# Side-chain substitutions in a minibinder against a Bacillaceae enoyl-CoA hydratase

The target was an enoyl-CoA hydratase from Bacillaceae, possibly a single domain of it.

Target sequence: MKNIKKILFTAFAIGCFTIGGANESHAATKTITKKSSYKSLVGLTVATHTATTVFSYDGTKLLSNKAIYTDYWTAPLNGVSSTSSKWDWYDSSSGRSNSLVKFYFGVPTPWGAVGSNYSSRLVTDVYKNGTWK

The site combined strands, bearing the target's Tyr38, Ser40, Phe105, Val107 and Ser116, with loops bearing Leu41, Val42, Pro76, Leu77 and Trp111. An 89-residue minibinder faced it, mainly through its second, third and fourth helices.

Starting design: MSLEEKVEEMIEFFEEMLPLVEKYEDEMSEPQRAQVEAFEGFFKKMKEARENNPEKYEEYMKFIEDPEMKEMFSILFEEAKIFIEKASS

Predicted complex (target, then binder):
Amino acid sequence: MKNIKKILFTAFAIGCFTIGGANESHAATKTITKKSSYKSLVGLTVATHTATTVFSYDGTKLLSNKAIYTDYWTAPLNGVSSTSSKWDWYDSSSGRSNSLVKFYFGVPTPWGAVGSNYSSRLVTDVYKNGTWK
Amino acid sequence: MSLEEKVEEMIEFFEEMLPLVEKYEDEMSEPQRAQVEAFEGFFKKMKEARENNPEKYEEYMKFIEDPEMKEMFSILFEEAKIFIEKASS
Repeated sequence: MKNIKKILFTAFAIGCFTIGGANESHAATKTITKKSSYKSLVGLTVATHTATTVFSYDGTKLLSNKAIYTDYWTAPLNGVSSTSSKWDWYDSSSGRSNSLVKFYFGVPTPWGAVGSNYSSRLVTDVYKNGTWK
Repeated sequence: MSLEEKVEEMIEFFEEMLPLVEKYEDEMSEPQRAQVEAFEGFFKKMKEARENNPEKYEEYMKFIEDPEMKEMFSILFEEAKIFIEKASS
């Protein structure tokens, strides 16, 4: 009886080990989209910033196939002075995508626009297990 | 409404808006502050031209006759009007 329980436990442990649980070494790619909206004094949306992060992983490391896309929309009297898409880091364990849009609000005049700037930054952290934030 | 009457109404709205902006400044988001700063700058240039530079004022009046500019200024008028109404209640 004790020997039979030992044999069953040994076979179960080997069988469980060889049958295995979830396998996360399978390579995969994820696409994450984040969006910010910016409102006027009266609550109307005047600008949007859309950041897209693409990353690849296999559960044990981040893979080299990755991308960042920065996009925007502006209502009349709003515009974009610059954009930036960069990885702050991207190593085998984690990465941080960084999408920046510099907006402006301007009132046109014959002597140029009179206005001011505002900025939008969207950051996405990605991990080798396929999670993100 | 004539163009001149519309421009005078706009200046009056901006003059009314300025003290309300100062009162609510700390509650504004960055894009809302950018809008306020743009209005303040524009209002100051318009008022200076109306009072001290009739040639420049006339040039601006011709500028806002453009259909695209008229639409943009219609947006500015509506925003200023709504803001004043909300802030005065």

All structures and outcomes came from computation, with nothing measured at the bench. Each variant was built on the best design so far and compared with it. Every substitution was in the binder.

## Serine in place of Ala34, isoleucine in place of Glu59

By the model's reckoning, this variant was a weaker binder than the starting design, and it was dropped. Ala34 had rested against the target's Ser116, and Glu59 had hydrogen-bonded to its Trp111. Isoleucine cannot make that bond, but the variant had no reliable docked structure, and neither substitution could be singled out.

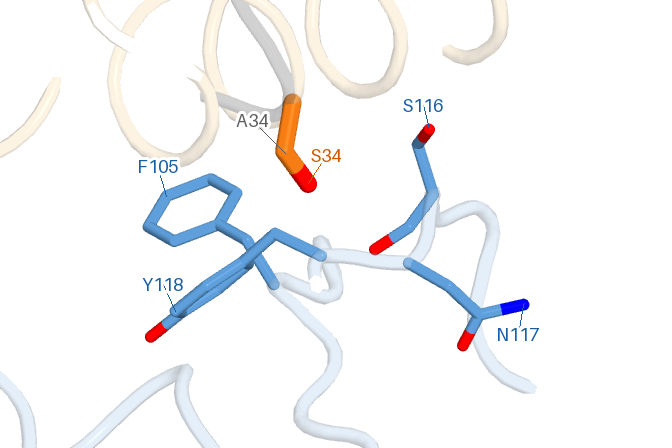
Serine in place of Ala34 near the target's Phe105, Ser116 and Tyr118, with the old side chain gray, the new one orange and target residues blue. Dashes in these pictures mark polar contacts in a single prediction; a bond that most other predictions lack is treated as absent in the text.

## Valine in place of Pro31, asparagine in place of Glu78

This pair was predicted to be affinity-enhancing and was carried forward. In helix 2, valine lay against the target's Tyr38 and Tyr118, as proline had. Position 78 made no lasting contact before or after. A branched hydrocarbon may suit those rings, but unchanged partners left the gain unexplained and the credit undivided.

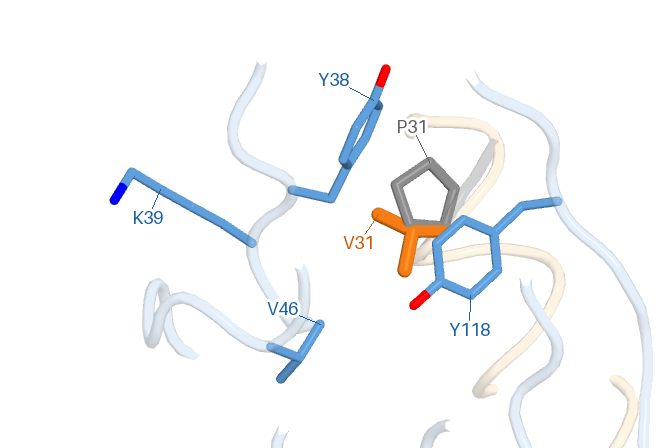
Valine in place of Pro31, with the target's Tyr38 and Tyr118.

## Histidine in place of Glu30, arginine in place of Glu79

These substitutions were expected to lower affinity sharply and were discarded. Glu30 had touched the target's Tyr118 and hydrogen-bonded to the Ser119 backbone. Glu79, in helix 4, had bonded to the target's Ser40 and leaned on Val42. Removing either carboxylate could have cost a polar anchor, though no dependable binding arrangement emerged to show which mattered.

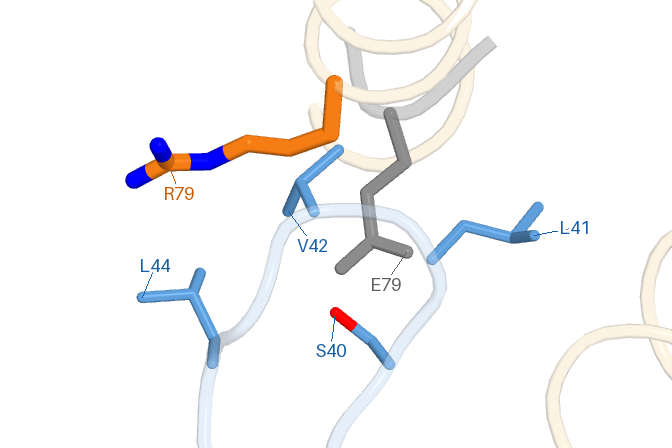
Arginine in place of Glu79, overlaid on the earlier design's pose, near the target's Ser40 and Val42.

## Leucine in place of Glu59, aspartate in place of Glu79

Incorporating both reduced predicted affinity, so neither was kept. Leucine stayed against the target's Trp111 without glutamate's hydrogen bond, and aspartate stayed against Val42 without the bond to Ser40. The binder's Phe39 picked up the target's Phe105, which apparently did not make up for those losses.

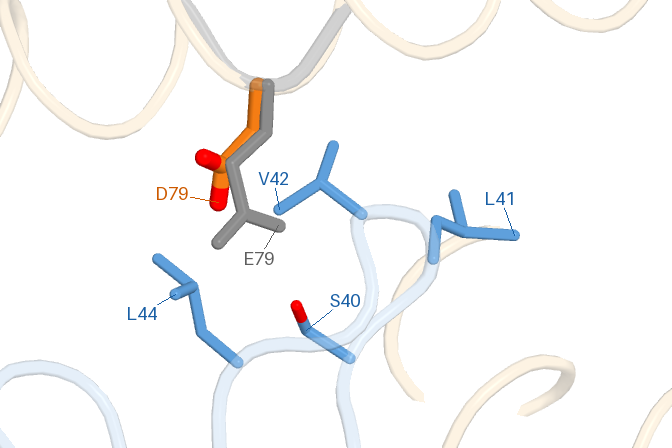
Aspartate in place of Glu79, with the target's Ser40, Leu41 and Val42.

## Aspartate in place of Glu79

The model judged this single substitution a far weaker binder, and it was rejected. The variant could not be placed reliably on the target. Aspartate keeps the charge but is one methylene shorter, so glutamate's reach to the target's Ser40 probably mattered. The contacts did not explain why the loss had been milder alongside Leu59.

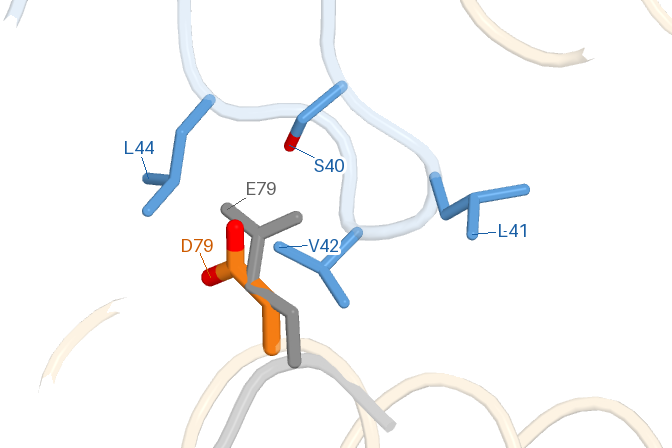
Aspartate in place of Glu79, near the target's Ser40, Val42 and Leu44.

## Leucine in place of Lys45

Leucine here was computed to be affinity-enhancing and was retained. Lysine, in helix 2, had lain against the target's Val114, which leucine only grazed, while the binder's Phe73 gained contact with the target's Pro108. The benefit may have come from removing a charge beside a nonpolar surface, or from a small shift in seating.

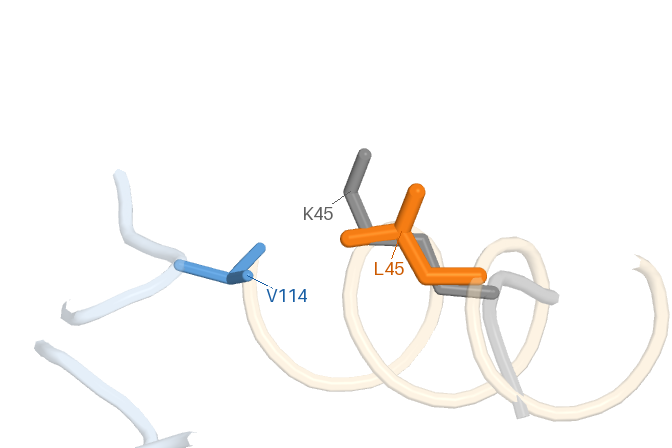
Leucine in place of Lys45, with the target's Val114.

## Methionine in place of Lys86

This substitution was expected to raise affinity, and it joined the best design so far. Near the end of helix 4, lysine had only brushed the target's Val42, whereas methionine settled against it. A flexible, uncharged chain plausibly covered the valine better. The binder's Glu59 also regained its hydrogen bond to the target's Trp111.

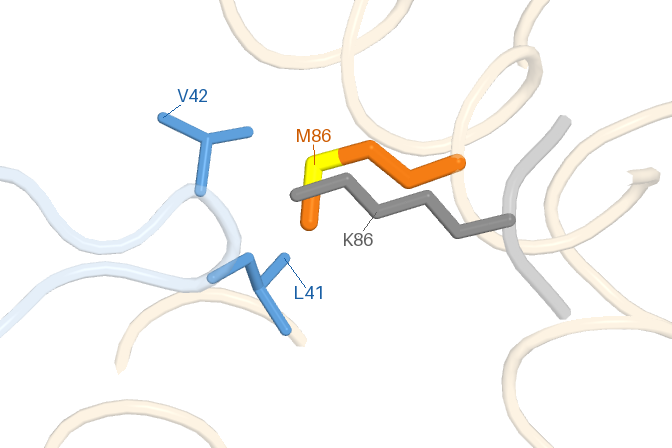
Methionine in place of Lys86, with the target's Leu41 and Val42.

## Glutamine in place of Met72

Incorporating glutamine scarcely altered predicted affinity, and methionine stayed. Both side chains reached from helix 4 to the target's Leu77 and Pro108. Their similar length suggested that filling this space mattered more than having a nonpolar tip.

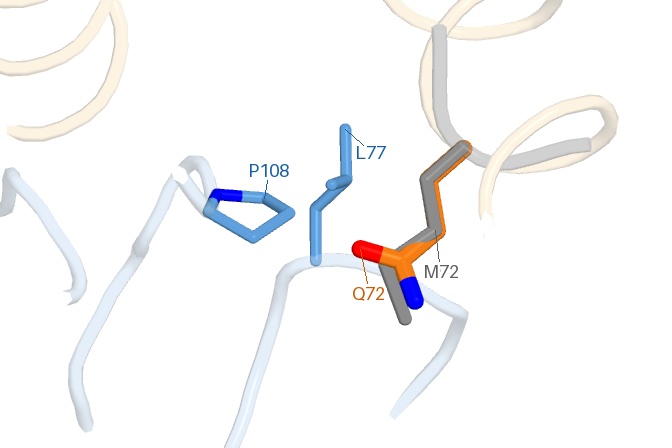
Glutamine in place of Met72, with the target's Leu77 and Pro108.

## Arginine in place of Glu59, threonine in place of Phe83

By the model's reckoning, this variant bound far more weakly, and it was set aside. Arginine touched the target's Trp111 but lost the hydrogen bond, being unable to accept one from an indole. Threonine still met the target's Leu41, with much less surface to offer than phenylalanine. The binder's Val36 lost Leu41, while Gln35 gained the target's Ser40. Either substitution could have caused the drop.

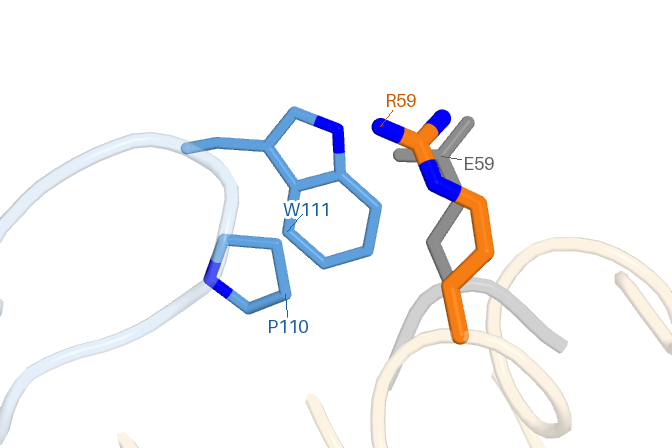
Arginine in place of Glu59, with the target's Pro110 and Trp111.

## Tyrosine in place of Phe83

Tyrosine was predicted to be roughly affinity-neutral and was not adopted. Its ring met the target's Leu41 as phenylalanine's had, although the binder's Met72 slipped off the target's Pro108. The shared ring seemed to do the work, with the hydroxyl adding little.

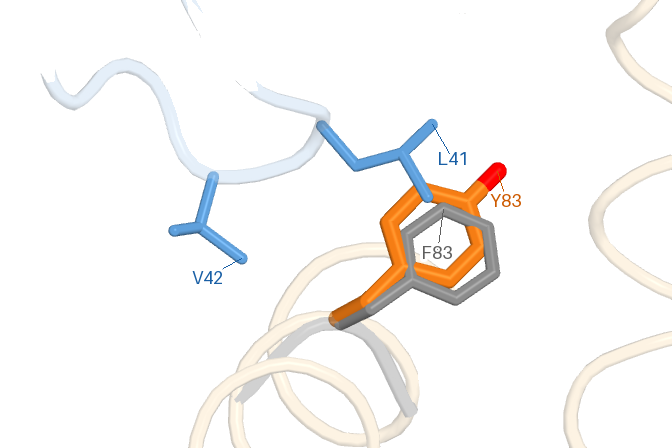
Tyrosine in place of Phe83, with the target's Leu41 and Val42.

## Phenylalanine in place of Tyr60, arginine in place of Glu71

Together these were expected to raise affinity, and both were carried forward. Phenylalanine, in helix 3, kept tyrosine's contact with the target's Trp111. Arginine skimmed the target's Pro76, where glutamate had made no steady contact. The binder's Gln35, Ala38 and Glu59 gained the target's Ser40, Gly115 and Pro110, respectively, while Met72 lost Pro108. This suggested a broadly closer fit, without showing which substitution produced it.

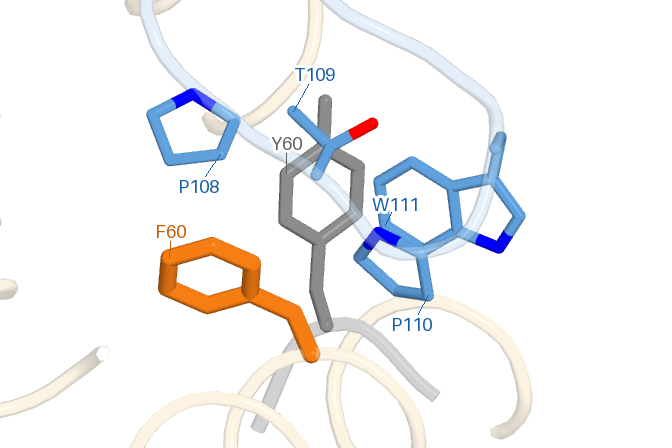
Phenylalanine in place of Tyr60, with the target's Pro108, Thr109, Pro110 and Trp111.

## Leucine in place of Phe73

Incorporating leucine left predicted affinity about the same, so Phe73 remained. The ring had covered the target's Val107 and Pro108, while leucine only just reached Val107. The binder's Ala38 and Glu59 also lost packing, but Ala49 gained the target's Trp111 and Phe60 gained Pro110, perhaps compensating.

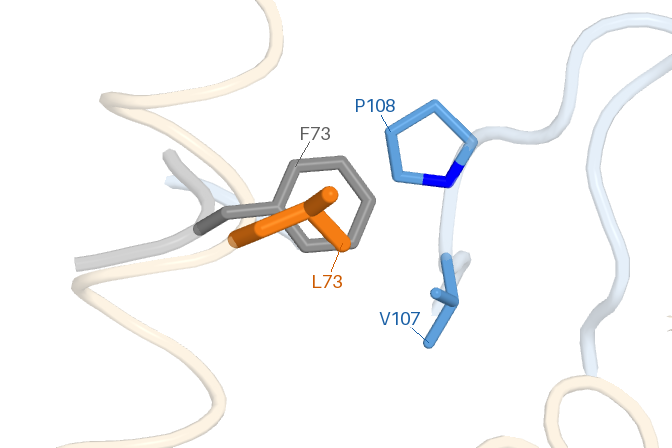
Leucine in place of Phe73, with the target's Val107 and Pro108.

## Glutamine in place of Met72, valine in place of Leu76

The model rated this variant about as good a binder as the best design so far, which stood. Glutamine kept the target's Leu77 and exchanged Pro76 for Pro108. The binder's Leu76 had spanned the target's Leu77, Phe105 and Val107; the shorter valine lost Phe105 and merely brushed the others. The binder's Phe39 gained Val107, possibly taking up the slack, while Gln35 lost packing on the target's Ser40.

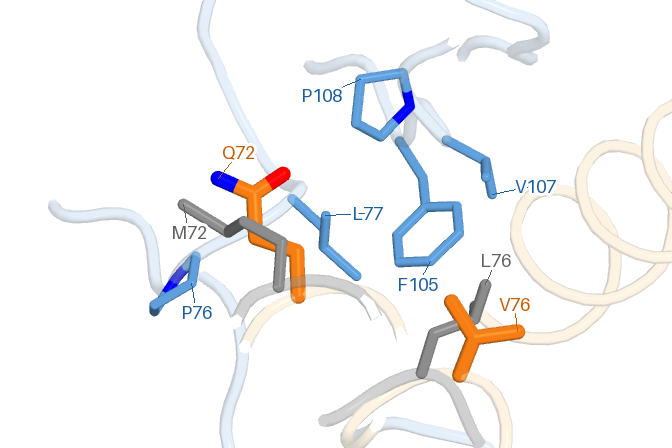
Valine in place of Leu76 and glutamine in place of Met72, with the target's Pro76, Leu77, Phe105, Val107 and Pro108.

## Lysine in place of Glu37

This charge reversal was computed to be about affinity-neutral and was not kept. Lysine remained against the target's Ser116 but lost glutamate's hydrogen bond to it. That bond therefore seemed dispensable, perhaps because water could readily replace it.

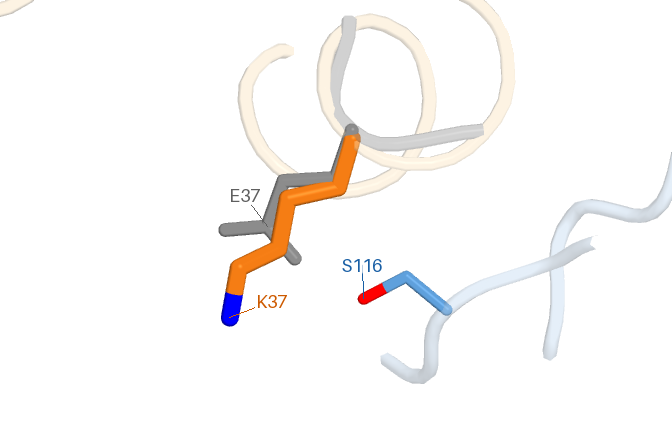
Lysine in place of Glu37 beside the target's Ser116, with the old binder overlaid on the new pose.

## Methionine in place of Phe42, tryptophan in place of Leu76

The pair was expected to lower affinity greatly and was discarded. Methionine preserved phenylalanine's contacts with the target's Val107 and Thr109. Tryptophan held no stable contact where leucine had met the target's Leu77, Phe105 and Val107. The binder's Ala34, Glu59 and Phe73 also lost packing, though Phe39 gained some. An indole too bulky for the space was a plausible cause, but losing the Phe42 ring could have contributed.

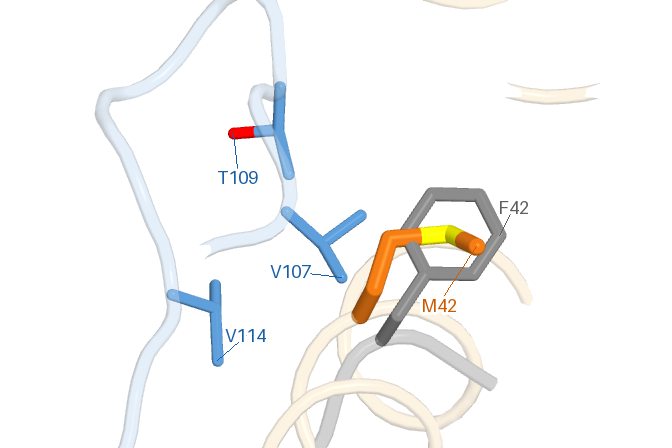
Methionine in place of Phe42 near the target's Val107, Thr109 and Val114, with the old binder overlaid on the new pose.

## Lysine in place of Arg71

Incorporating lysine made little difference to predicted affinity, and arginine stayed. The faint contact with the target's Pro76 disappeared, suggesting that it had been worth little. Both residues are positive, so the role of charge remained open.

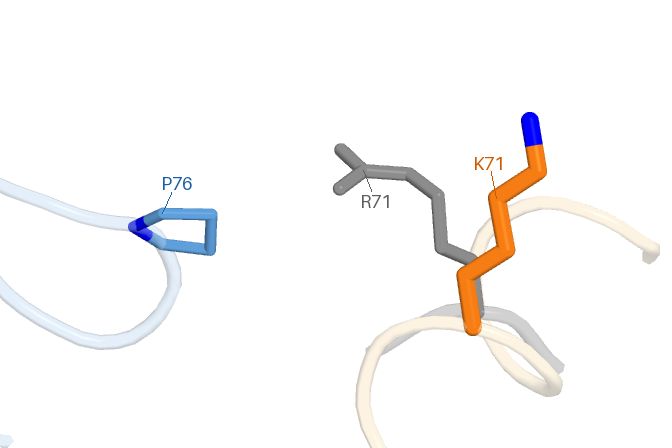
Lysine in place of Arg71, with the target's Pro76.

## Tyrosine in place of Arg71, arginine in place of Met86

By the model's reckoning, this variant roughly matched the best design so far, and it was not adopted. Tyrosine rested on the target's Pro76 more fully than arginine had, while Arg86 loosened methionine's contact with the target's Val42. A gain from pairing a ring with proline may have offset that loss, but neither substitution was tested alone.

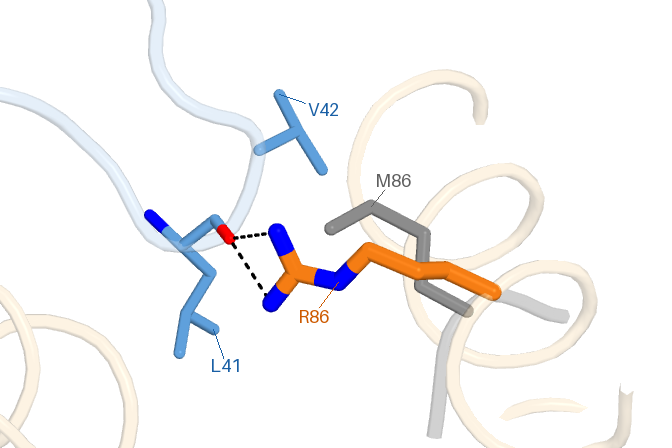
Arginine in place of Met86, with the target's Leu41 and Val42.

## Arginine in place of Gln35, tyrosine in place of Glu37

This combination was predicted to be strongly affinity-reducing and was rejected. Gln35 had nestled among the target's Ser40, Leu41 and Phe105, hydrogen-bonding to the Leu41 backbone. Arginine lost Leu41 entirely, and tyrosine gave up the bond to the target's Ser116, hardly touching it. Contacts shifted elsewhere too, with the binder's Glu79 now bonding to the Leu41 backbone. Since lysine had been tolerated at position 37, losing Gln35 was the likelier cause, though a clash from tyrosine was not excluded.

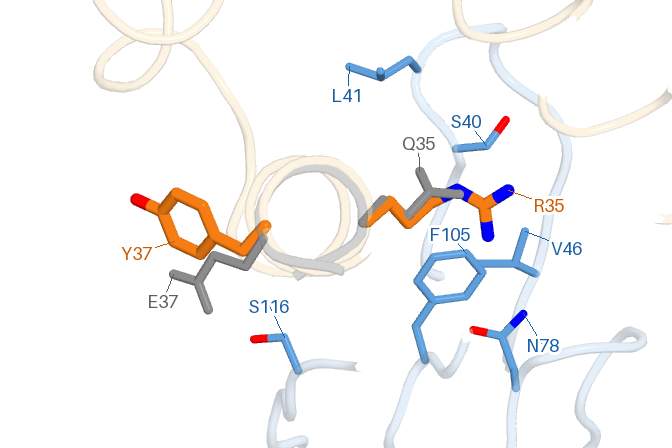
Arginine in place of Gln35 and tyrosine in place of Glu37, with the target's Ser40, Leu41, Phe105 and Ser116.

## Methionine in place of Phe83

Methionine was expected to lower affinity steeply and was dropped. It still touched the target's Leu41, but the binder's Met28 and Val36 lost that residue, and Gln32 lost packing on the target's Ser40. With tyrosine tolerated and the threonine-containing variant faring badly, a rigid ring here appeared to hold the cluster around Leu41 together.

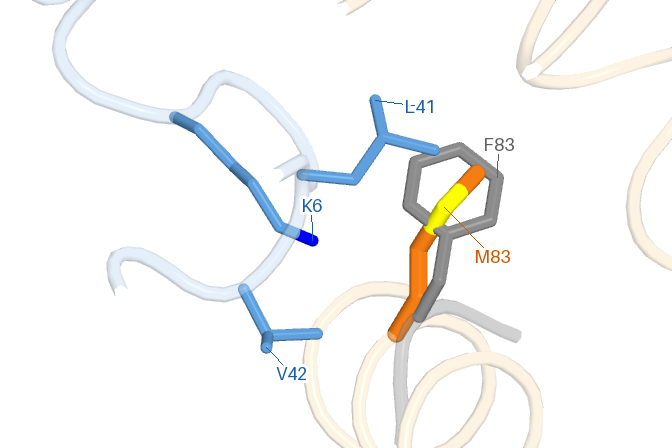
Methionine in place of Phe83 near the target's Leu41 and Val42, with the old binder overlaid on the new pose.

## The overall best design

The best design carried Val31, Leu45, Phe60, Arg71, Asn78 and Met86. It was predicted to bind far better than the starting design, with a confidently modelled interface.

Final sequence: MSLEEKVEEMIEFFEEMLPLVEKYEDEMSEVQRAQVEAFEGFFKLMKEARENNPEKYEEFMKFIEDPEMKRMFSILFNEAKIFIEMASS

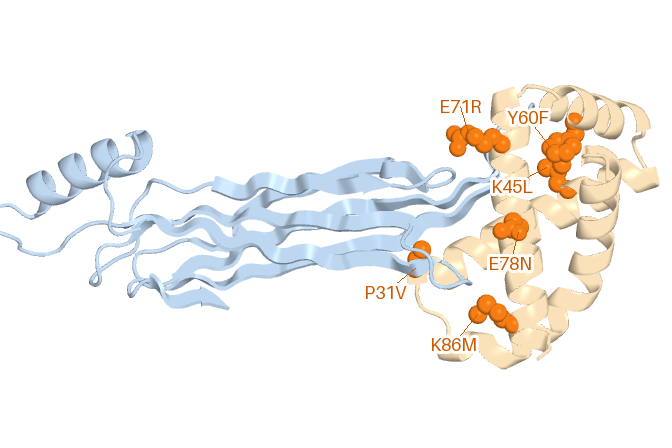
The final complex, with the target pale blue, the binder pale orange and side chains that differ from the start as orange spheres.

## What the predictions favored

The clearest demands centered on the target's Ser40, Leu41 and Val42. The predictions favored a binder with an aromatic ring at position 83 against Leu41, a full-length glutamate at 79 reaching Ser40, and methionine over lysine at 86 against Val42. Glutamine at 35, bonded to the Leu41 backbone, also looked worth preserving, on less direct evidence.

The target's Phe105-to-Trp111 stretch was covered largely by nonpolar side chains: the binder's Phe42, Phe60, Phe63, Phe73 and Leu76, plus Leu45, which was favored over lysine and lay against Trp111 in the final model. Glu59 added a hydrogen bond to Trp111, and every variant replacing it lost ground, though always with a second substitution. Binder positions 37, 71, 72 and 73 allowed some freedom.

The predictions argued against shortening Glu79 or removing the ring at 83. More tentatively, because these came in pairs, they disfavored arginine at 35 or 79 and tryptophan at 76.